# Mutating an antibody against integration host factor subunit alpha

The target was integration host factor subunit alpha from a Legionellales bacterium.

Target sequence: MTTLTKADIADRLSQMLSVSRPSAKKFVNEFFDTMVDTLSKCEDLKISGFGSFIIHAKNARPGRNPKSGEPKTIDARKVVIFKPGSKLKDKLKLSKVDIKTVENV

Starting Fv, its residues marked HC (heavy chain) or LC (light chain) and numbered sequentially along each: VH: EVQLVQSGAEVKKPGESLRISCKGSGYTFTDSYIEWVRQMPGKGLEWMGDINLKSSFTTYSPSFQGHVTISADKSISTAYLQWSSLKASDTAMYYCARRREDDELHFDYWGQGTLVTVSS VL: DIVMTQTPLSLPVTPGEPASISCKSSQSLLDEDDDIDYLTWYLQKPGQSPQLLIYWGSNRASGVPDRFSGSGSGTDFTLKISRVEAEDVGVYYCQNIFMVTDTFGQGTKLEIK

In silico complex, binder last:
């Protein structure tokens, strides 16, 4: 199974655009650092043709340690939700790559 | 200690397939690249391509694109270089080398080489 | 692609004397943002695999003796050996690591005369 990394994106850009490896790496790092900076301010982020990143707040709630059974508070937290755009969803539907389907109980 | 150990010498005929291997030890294999370099008899070094072992993404020199396949089996810390149909001009020494993920970009450790001889 | 040109291709040297090898690239290997020259030197001793000598134009790799030094910037690089020893015999290669398609120089064969 292939898992894409920032290094791979940079290498691909370097090769395709004839840009040096250090410049491509700087560009990719700055691109994702800008995304992190935006999301860390609790601002939403949209990339046309790809999808949106939305910040959601989750409230504190009671829970339990699954191994010990002892009570444990699940603290309030912020999460980032990615919502794929229609182009991405359509391309996934047309994919001929098989994956295992897992049923929840 | 970091080591790269390559498979043994091969004698083949044109048109046959071949896969040679490079096994890494003494470091975290998946935090690196394996680079493949050809040295034809009496000639210099030629970069063939590499594999990012964290991602399994490969990059090829234009001179070798479509002629060879680079792959890896991470479970046994081994990278591979493969031909589907050897040519006499593939007779050469083949080296693997490690490049660290942390952007130093140089090849710091090299395998001992695999001699491939392709003749009628 | 970046073409790497080494001179001389053959370098006979008397033991104890200095040696100098030139490597020129068709394009600059200097990244002006980090001020690093993306140029590497290797030595391949007779019957052995290549070994790293110098990275980033001038940085000695671990275990490389002080008599080896790299200098130059941009398109012109030099490897110097202050006092050649018998163990220094072999072929020296420079390598561009600036672009994804890595390229090597032709090699310089250093021999004791």
């Amino acid at each position: 199974m292939t898992t894409l990394t920032k290094a791979d994106i940079a290498d691909r850009l370097s090769q395709m655009l004839s840009v040096s490896r250090p410049s491509a790496k700087k560009f990719v790092n700055e691109f994702f650092d800008t995304m992190v900076d935006t999301l860390s301010k609790c601002e939403d982020l949209k990339i046309s043709g790809f999808g949106s990143f939305i910040i959601h707040a989750k409230n504190a709630r009671p829970g339990r340690n699954p191994k010990s059974g002892e009570p444990k508070t699940i603290d309030a937290r912020k999460v980032v939700i990615f919502k794929p755009g229609s182009k991405l969803k359509d391309k996934l539907k047309l994919s001929k790559v098989d994956i295992k389907t897992v049923e929840n109980v | 200690e970091v080591q790269l150990v390559q498979s043994g010498a091969e004698v083949k005929k044109p048109g046959e397939s071949l896969r040679i291997s490079c096994k890494g030890s003494g470091y975290t294999f998946t935090d690196s690249y394996i680079e493949w370099v050809r040295q034809m008899p009496g000639k210099g070094l030629e970069w063939m391509g590499d594999i990012n072992l964290k991602s399994s993404f490969t990059t090829y020199s234009p001179s070798f694109q479509g002629h060879v396949t680079i792959s890896a089996d991470k479970s046994i810390s081994t990278a591979y270089l493969q031909w589907s149909s050897l040519k006499a001009s593939d007779t050469a020494m083949y080296y693997c080398a490690r490049r660290r993920e942390d952007d130093e970009l140089h090849f710091d450790y090299w395998g001992q080489g695999t001699l491939v001889t392709v003749s009628s | 692609d970046i073409v790497m040109t080494q001179t001389p291709l053959s370098l006979p040297v008397t033991p104890g004397e200095p040696a100098s090898i030139s490597c020129k690239s068709s394009q600059s290997l200097l990244d002006e943002d980090d001020d690093i020259d993306y140029l590497t030197w290797y030595l391949q001793k007779p019957g052995q695999s290549p070994q790293l000598l110098i990275y980033w134009g001038s940085n000695r790799a671990s275990g490389v003796p002080d008599r080896f030094s790299g200098s130059g910037s941009g398109t012109d690089f030099t490897l110097k050996i202050s006092r050649v020893e018998a163990e220094d015999v072999g072929v020296y290669y420079c390598q561009n690591i600036f672009m994804v398609t890595d390229t090597f120089g032709q090699g310089t064969k250093l021999e004791i005369k």

Every structure and binding outcome here was predicted from a modelled interface, not measured.

## Variant 1

LC D33W, F98S and D102Q replaced, respectively, a salt bridge to target Lys26, a ring against target Ser20 and Pro22, and a salt bridge to target Arg21. The mutations were predicted to impair binding. No reliable pose emerged, leaving the cause uncertain.

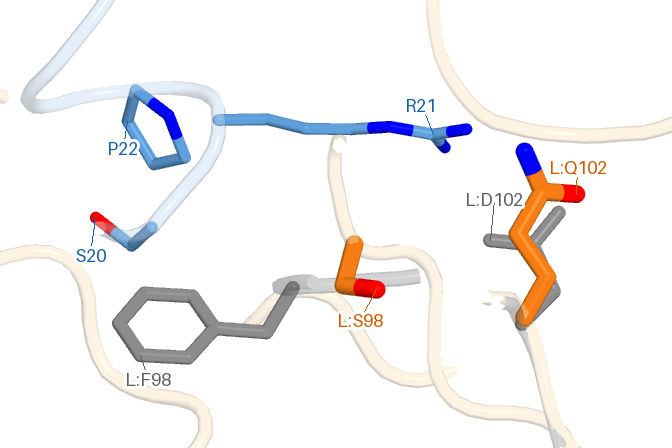
LC F98S and D102Q overlaid on the earlier pose, with old side chains gray, new ones orange, and target Ser20, Arg21 and Pro22 blue. These views use one predicted model apiece and draw its polar contacts as dashes; a bond that most other predictions lack is treated as absent in the text.

## Variant 2

HC S56N changed a serine grazing target Met1 and Thr2, and HC F57Y a ring against Thr2, Leu4 and Asp8. Predicted binding held level, so the starting design remained the incumbent. The asparagine hydrogen-bonded to the Met1 backbone and the tyrosine preserved the ring's contacts, while HC Asp103 lost its packing against target Lys25.

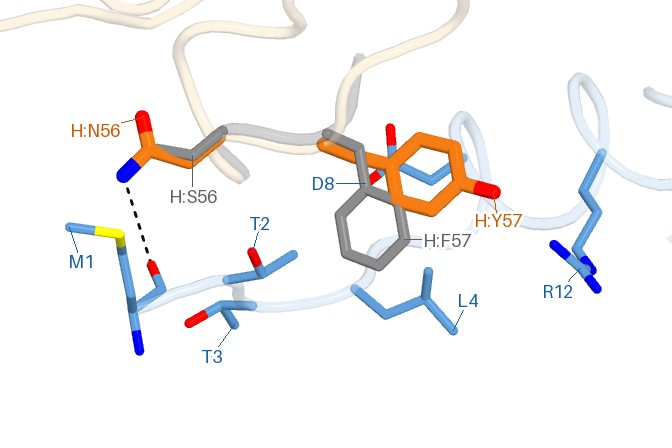
HC S56N and F57Y beside target Met1, Thr2, Leu4 and Asp8.

## Variant 3

HC N52E altered a hydrogen-bond partner of target Asp8, LC Y38V a ring against Pro22, and LC I97V a marginal contact with Arg21. This variant came out behind in the prediction. Its pose was unresolved, though an acid near Asp8 and less cover for Pro22 were plausible liabilities.

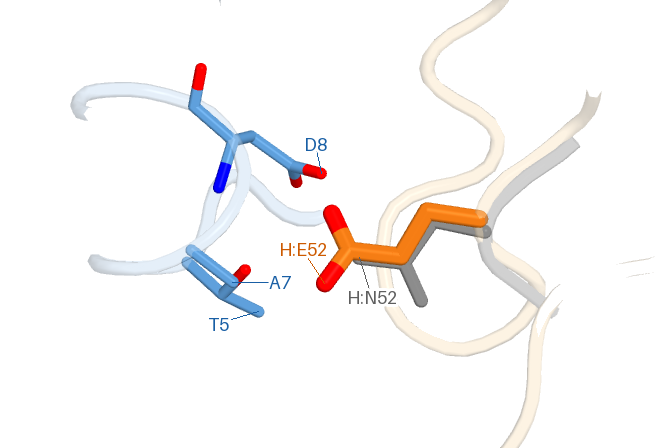
HC N52E overlaid on the earlier pose near target Thr5, Ala7 and Asp8.

## Variant 4

HC S55D, HC D103S and LC M99Q changed residues that, respectively, hydrogen-bonded to target Thr3 and Asp8, paired with Lys25, and lay against Ser18, Val19 and Ser20. They were expected to reduce affinity. Without a dependable pose, repulsion from Asp8 remained only a possibility.

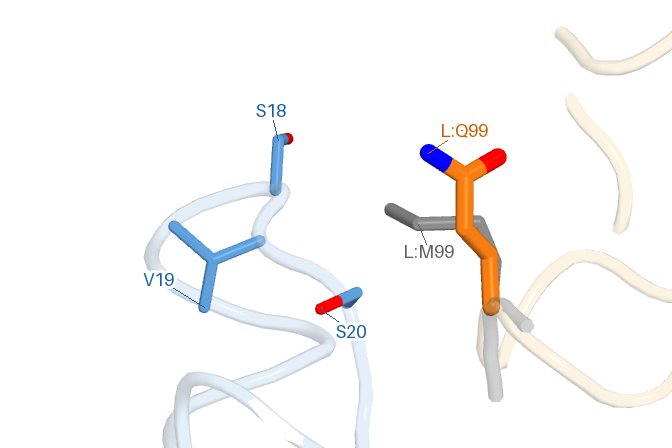
LC M99Q beside target Ser18, Val19 and Ser20.

## Variant 5

HC F57Y modified the ring against target Thr2, Leu4 and Asp8, HC L105Y a leucine against Arg21, and LC T101N a residue without lasting contact. Predicted to boost binding greatly, this variant became the incumbent.

Both tyrosines kept their predecessors' contacts, and LC Asn101 hydrogen-bonded to target Gln15. HC Arg99 gained a salt bridge to Asp11, while LC Ile97 and LC Val100 gained backbone hydrogen bonds to Arg21 and Ser14. This wider polar network may have helped, but no mutation could be credited alone.

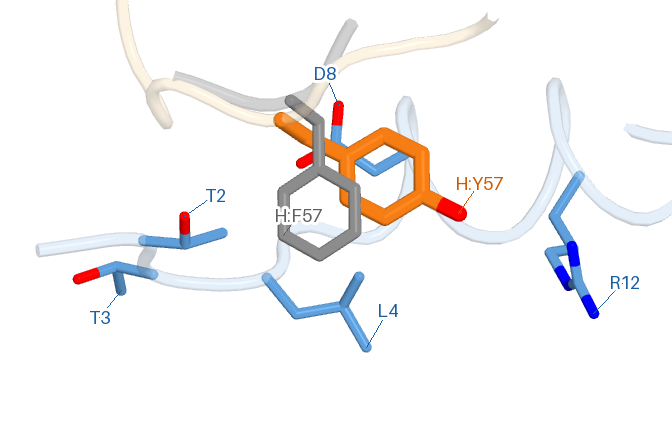
HC F57Y beside target Thr2, Leu4 and Asp8.

## Variant 6

HC S55L replaced the serine bonded to target Thr3 and Asp8, LC D31N an acid contacting Pro22 and Lys26, and LC F98I the ring against Ser20 and Pro22. Together they were predicted to diminish binding. The isoleucine retained its position's contacts, but LC Asn31 lacked the Lys26 salt bridge. The pose shifted, and HC positions 52 and 55 lost their hydrogen bonds to Asp8, perhaps outweighing new bonds elsewhere.

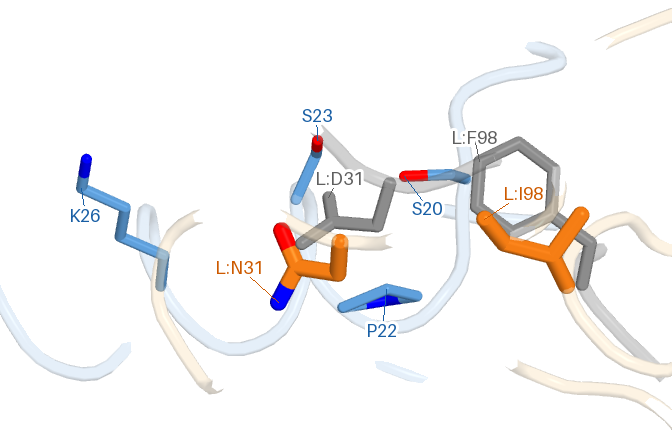
LC F98I and D31N beside target Ser20, Pro22 and Lys26.

## Variant 7

LC D35G removed an acid without steady contact, and LC D102S one paired with target Arg21. The variant came out ahead in the prediction and became the incumbent. Neither new residue engaged the target, and HC Arg99 lost its bridge to Asp11, so the contacts did not explain the gain.

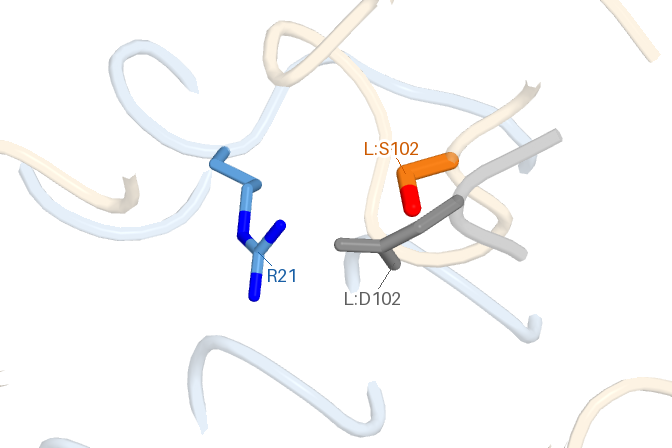
LC D102S near target Arg21.

## Variant 8

HC S56N and LC I97T changed residues skimming target Met1 and Thr2, and Arg21, respectively; LC D37N changed one without stable contact. Expected affinity was similar, and the incumbent stayed. HC Asn56 again bonded to the Met1 backbone, apparently to little effect.

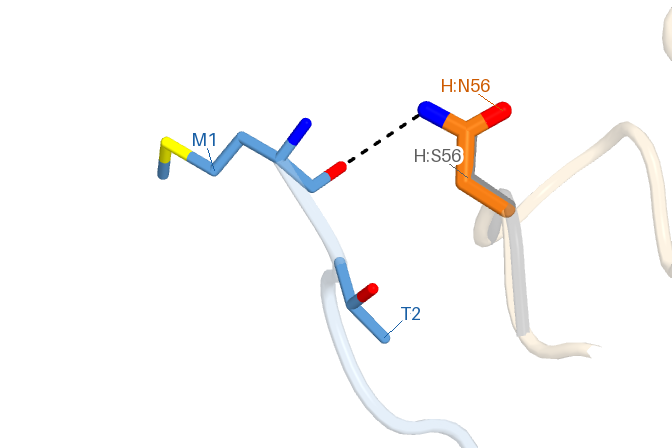
HC S56N beside target Met1 and Thr2.

## Variant 9

HC S55L replaced the serine bonded to target Thr3 and Asp8, while HC D103Q and LC D33S removed salt bridges to Lys25 and Lys26. The prediction hardly moved, and none was kept. In a shifted pose, HC Leu55 met Leu4, and HC Gln103 touched Ala7 and hydrogen-bonded to Asp11, possibly offsetting the losses.

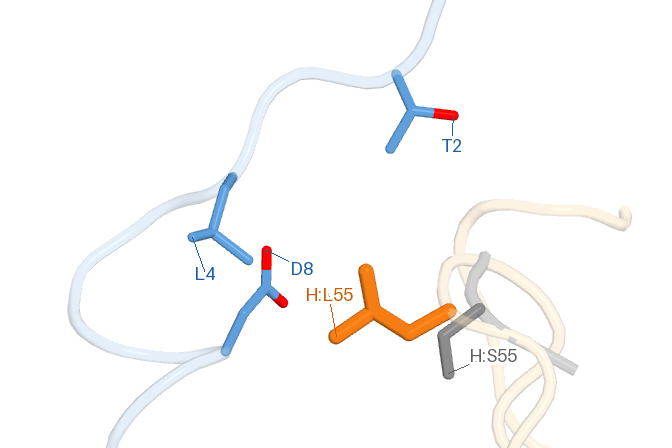
HC S55L near target Thr2, Leu4 and Asp8, with the old binder overlaid on the new pose.

## Variant 10

HC D50E lengthened an acid grazing target Arg21, and LC D31E one contacting Pro22 and Lys26. The pair was expected to reduce affinity. HC Glu50 bridged to Arg21 but approached Asp11, while LC Glu31 traded the Lys26 bridge for hydrogen bonds to Ser20 and Ser23. Repulsion from Asp11 may have contributed.

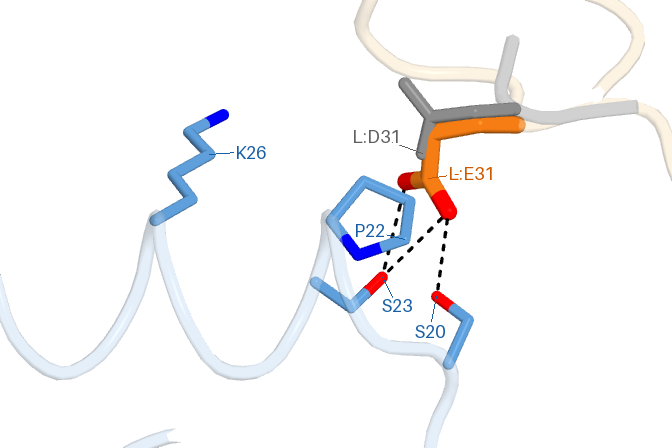
LC D31E beside target Ser20, Pro22, Ser23 and Lys26.

## Variant 11

HC S55E changed the partner of target Thr3 and Asp8, HC T59L a faint Gln15 contact, and LC V100Q a valine against Asp11, Gln15 and Arg21. The variant came out far behind in the prediction. HC Leu59 added packing, but HC Glu55 lost the serine's hydrogen bonds and LC Gln100 left Arg21, both plausible costs of longer side chains.

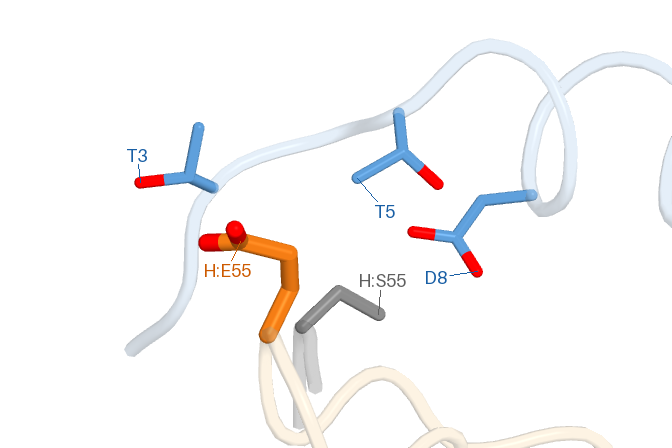
HC S55E beside target Thr3, Thr5 and Asp8.

## Variant 12

HC E104S and LC D37N neutralized acids without steady contacts, and LC I97T changed a residue brushing target Arg21. Expected to enhance affinity, all three entered the incumbent. No new contacts explained this. Comparison with variant 8 pointed tentatively to HC E104S, perhaps acting through overall charge or loop shape.

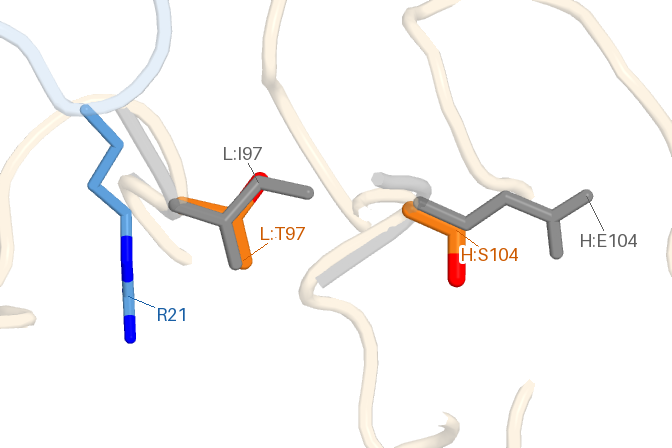
LC I97T and HC E104S with target Arg21.

## Variant 13

HC N52H altered a partner of target Asp8, LC Y38W a ring against Pro22, and LC V100E the valine among Asp11, Ser14, Gln15 and Arg21. They were predicted to impair binding severely. No trustworthy pose resulted; crowding and repulsion from Asp11 were possible causes.

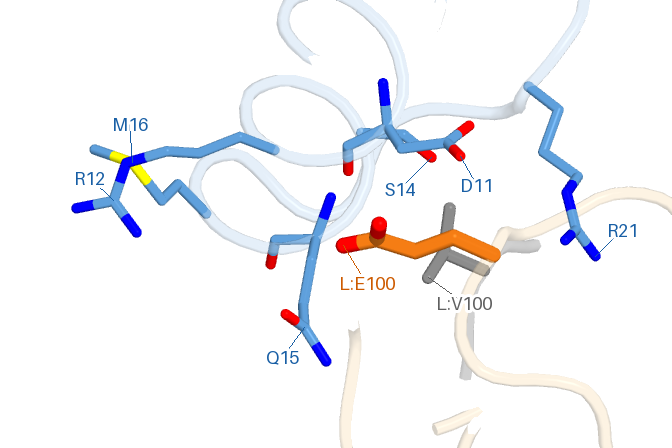
LC V100E overlaid on the earlier pose near target Asp11, Ser14, Gln15 and Arg21.

## Variant 14

LC D31N changed a residue against target Pro22, and LC F98Y the ring against Ser20 and Pro22. Predicted binding was essentially unchanged, leaving the incumbent in place. Both preserved those contacts, probably because their shapes changed little.

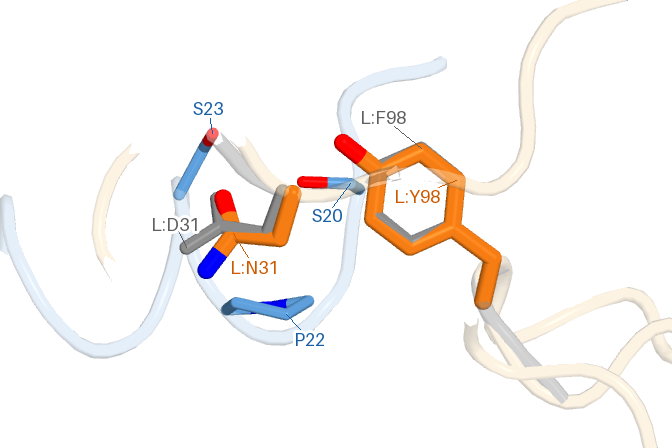
LC F98Y and D31N beside target Ser20, Pro22 and Ser23.

## Variant 15

HC Y57W enlarged the ring against target Thr2, Leu4 and Asp8, LC D34N altered a faint Pro22 contact, and LC F98M replaced the ring against Ser20 and Pro22. The prediction was roughly a tie, so none was retained. Tryptophan lost Thr2 and methionine lost Pro22, but their remaining packing apparently sufficed.

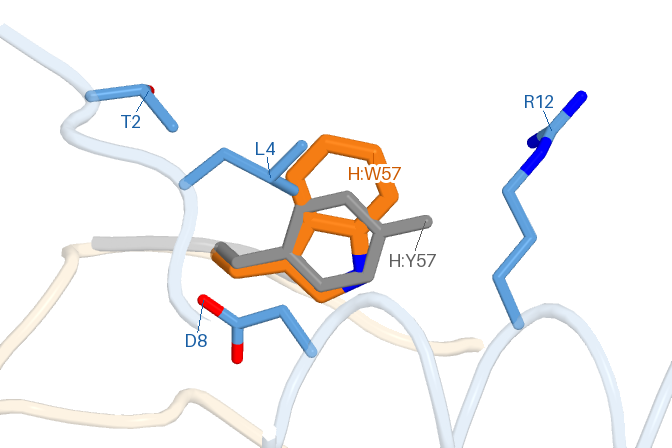
HC Y57W beside target Thr2, Leu4 and Asp8.

## Variant 16

LC D33Q, M99D and V100T changed, respectively, the partner of target Lys26, the methionine along Ser18 to Arg21, and the valine among Asp11, Ser14, Gln15 and Arg21. They were predicted to diminish binding sharply. Threonine added hydrogen bonds to Asp11 and Ser14, seemingly too little to replace the lost Lys26 bridge and methionine packing.

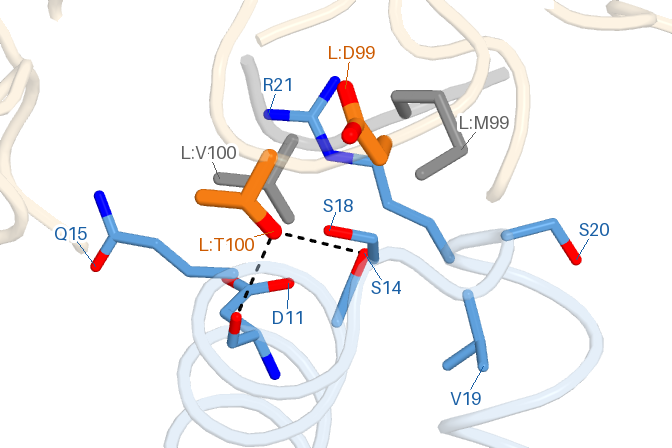
LC V100T and M99D beside target Asp11, Ser14, Val19 and Arg21.

## Variant 17

LC D34M changed a residue grazing target Pro22, LC F98A the ring against Ser20 and Pro22, and LC M99I the methionine along Ser18 to Arg21. A large reduction in affinity was expected. LC Met34 made no lasting contact, alanine kept only the backbone bond to Arg21, and isoleucine merely skimmed the surface, suggesting that lost packing mattered.

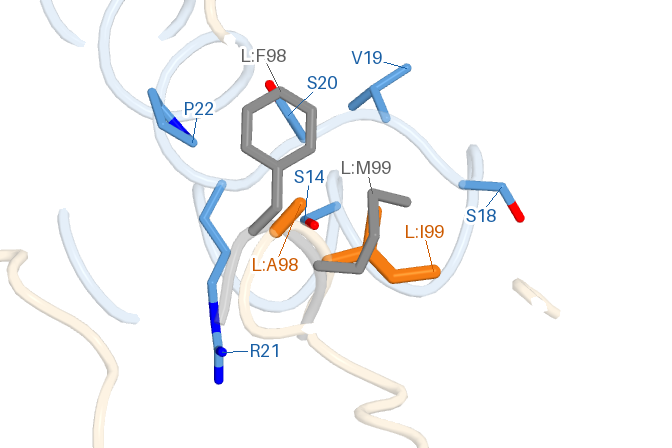
LC M99I and F98A beside target Ser18 through Pro22.

## Variant 18

HC Y57N removed the ring against target Thr2, Leu4 and Asp8, HC R99Q a positive charge near Arg21, and LC M99Y the methionine along Ser18 to Arg21. In the prediction, this combination came out far behind. HC Asn57 touched only Asp8, and LC Tyr99 kept the packing but lost the backbone bond to Arg21. These losses probably outweighed any relief from repulsion.

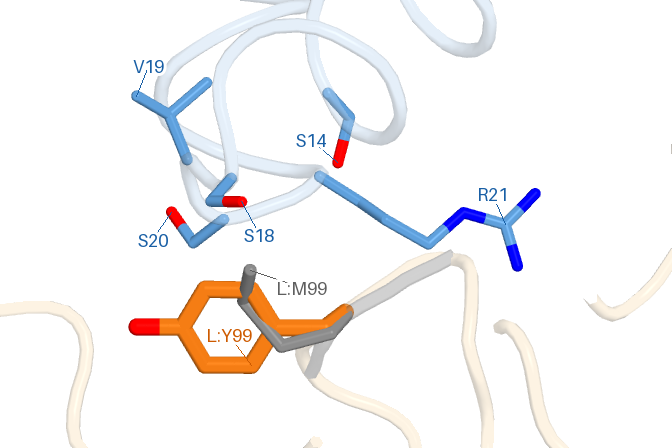
LC M99Y beside target Ser18 through Arg21.

## What the predictions favored

Variant 12 was the best design, carrying HC F57Y, E104S and L105Y with LC D35G, D37N, I97T, T101N and D102S. It was predicted to improve binding greatly over the start, with moderate confidence in its modelled interface.

Final sequence: VH: EVQLVQSGAEVKKPGESLRISCKGSGYTFTDSYIEWVRQMPGKGLEWMGDINLKSSYTTYSPSFQGHVTISADKSISTAYLQWSSLKASDTAMYYCARRREDDSYHFDYWGQGTLVTVSS VL: DIVMTQTPLSLPVTPGEPASISCKSSQSLLDEDDGINYLTWYLQKPGQSPQLLIYWGSNRASGVPDRFSGSGSGTDFTLKISRVEAEDVGVYYCQNTFMVNSTFGQGTKLEIK

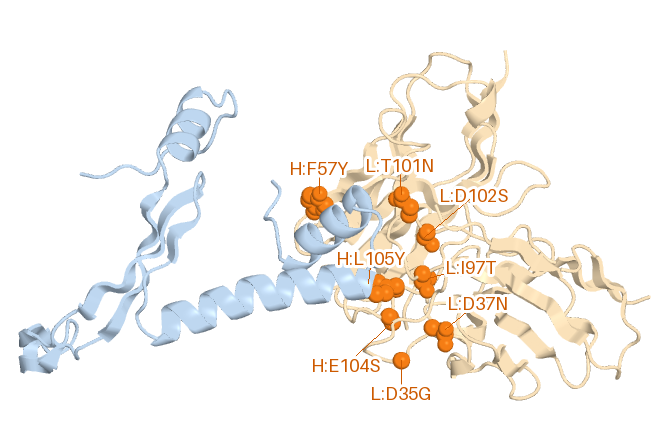
The final complex, with the target pale blue, the binder pale orange and mutated side chains as orange spheres.

The predictions favored hydrophobic packing between target Asp11 and Pro22, supplied by LC Met99, LC Val100 and a sizeable side chain at LC 98, where tyrosine or methionine could replace phenylalanine. LC Tyr38 covered Pro22, and HC Tyr105 lay against Arg21. Near the target's N-terminus, they favored an aromatic at HC 57 and small, neutral partners for Asp8 in HC Asn52 and HC Ser55. HC Asp103 and LC Asp33 paired with target Lys25 and Lys26, although one shifted pose managed without both bridges.

The models argued against extra or longer acids near target Asp8 and Asp11, small residues at HC 57 or LC 98, and replacing LC Met99 or LC Val100. Two gains accompanied the removal of loop acids, most without steady contacts. Because every variant combined mutations, these preferences remained inferences.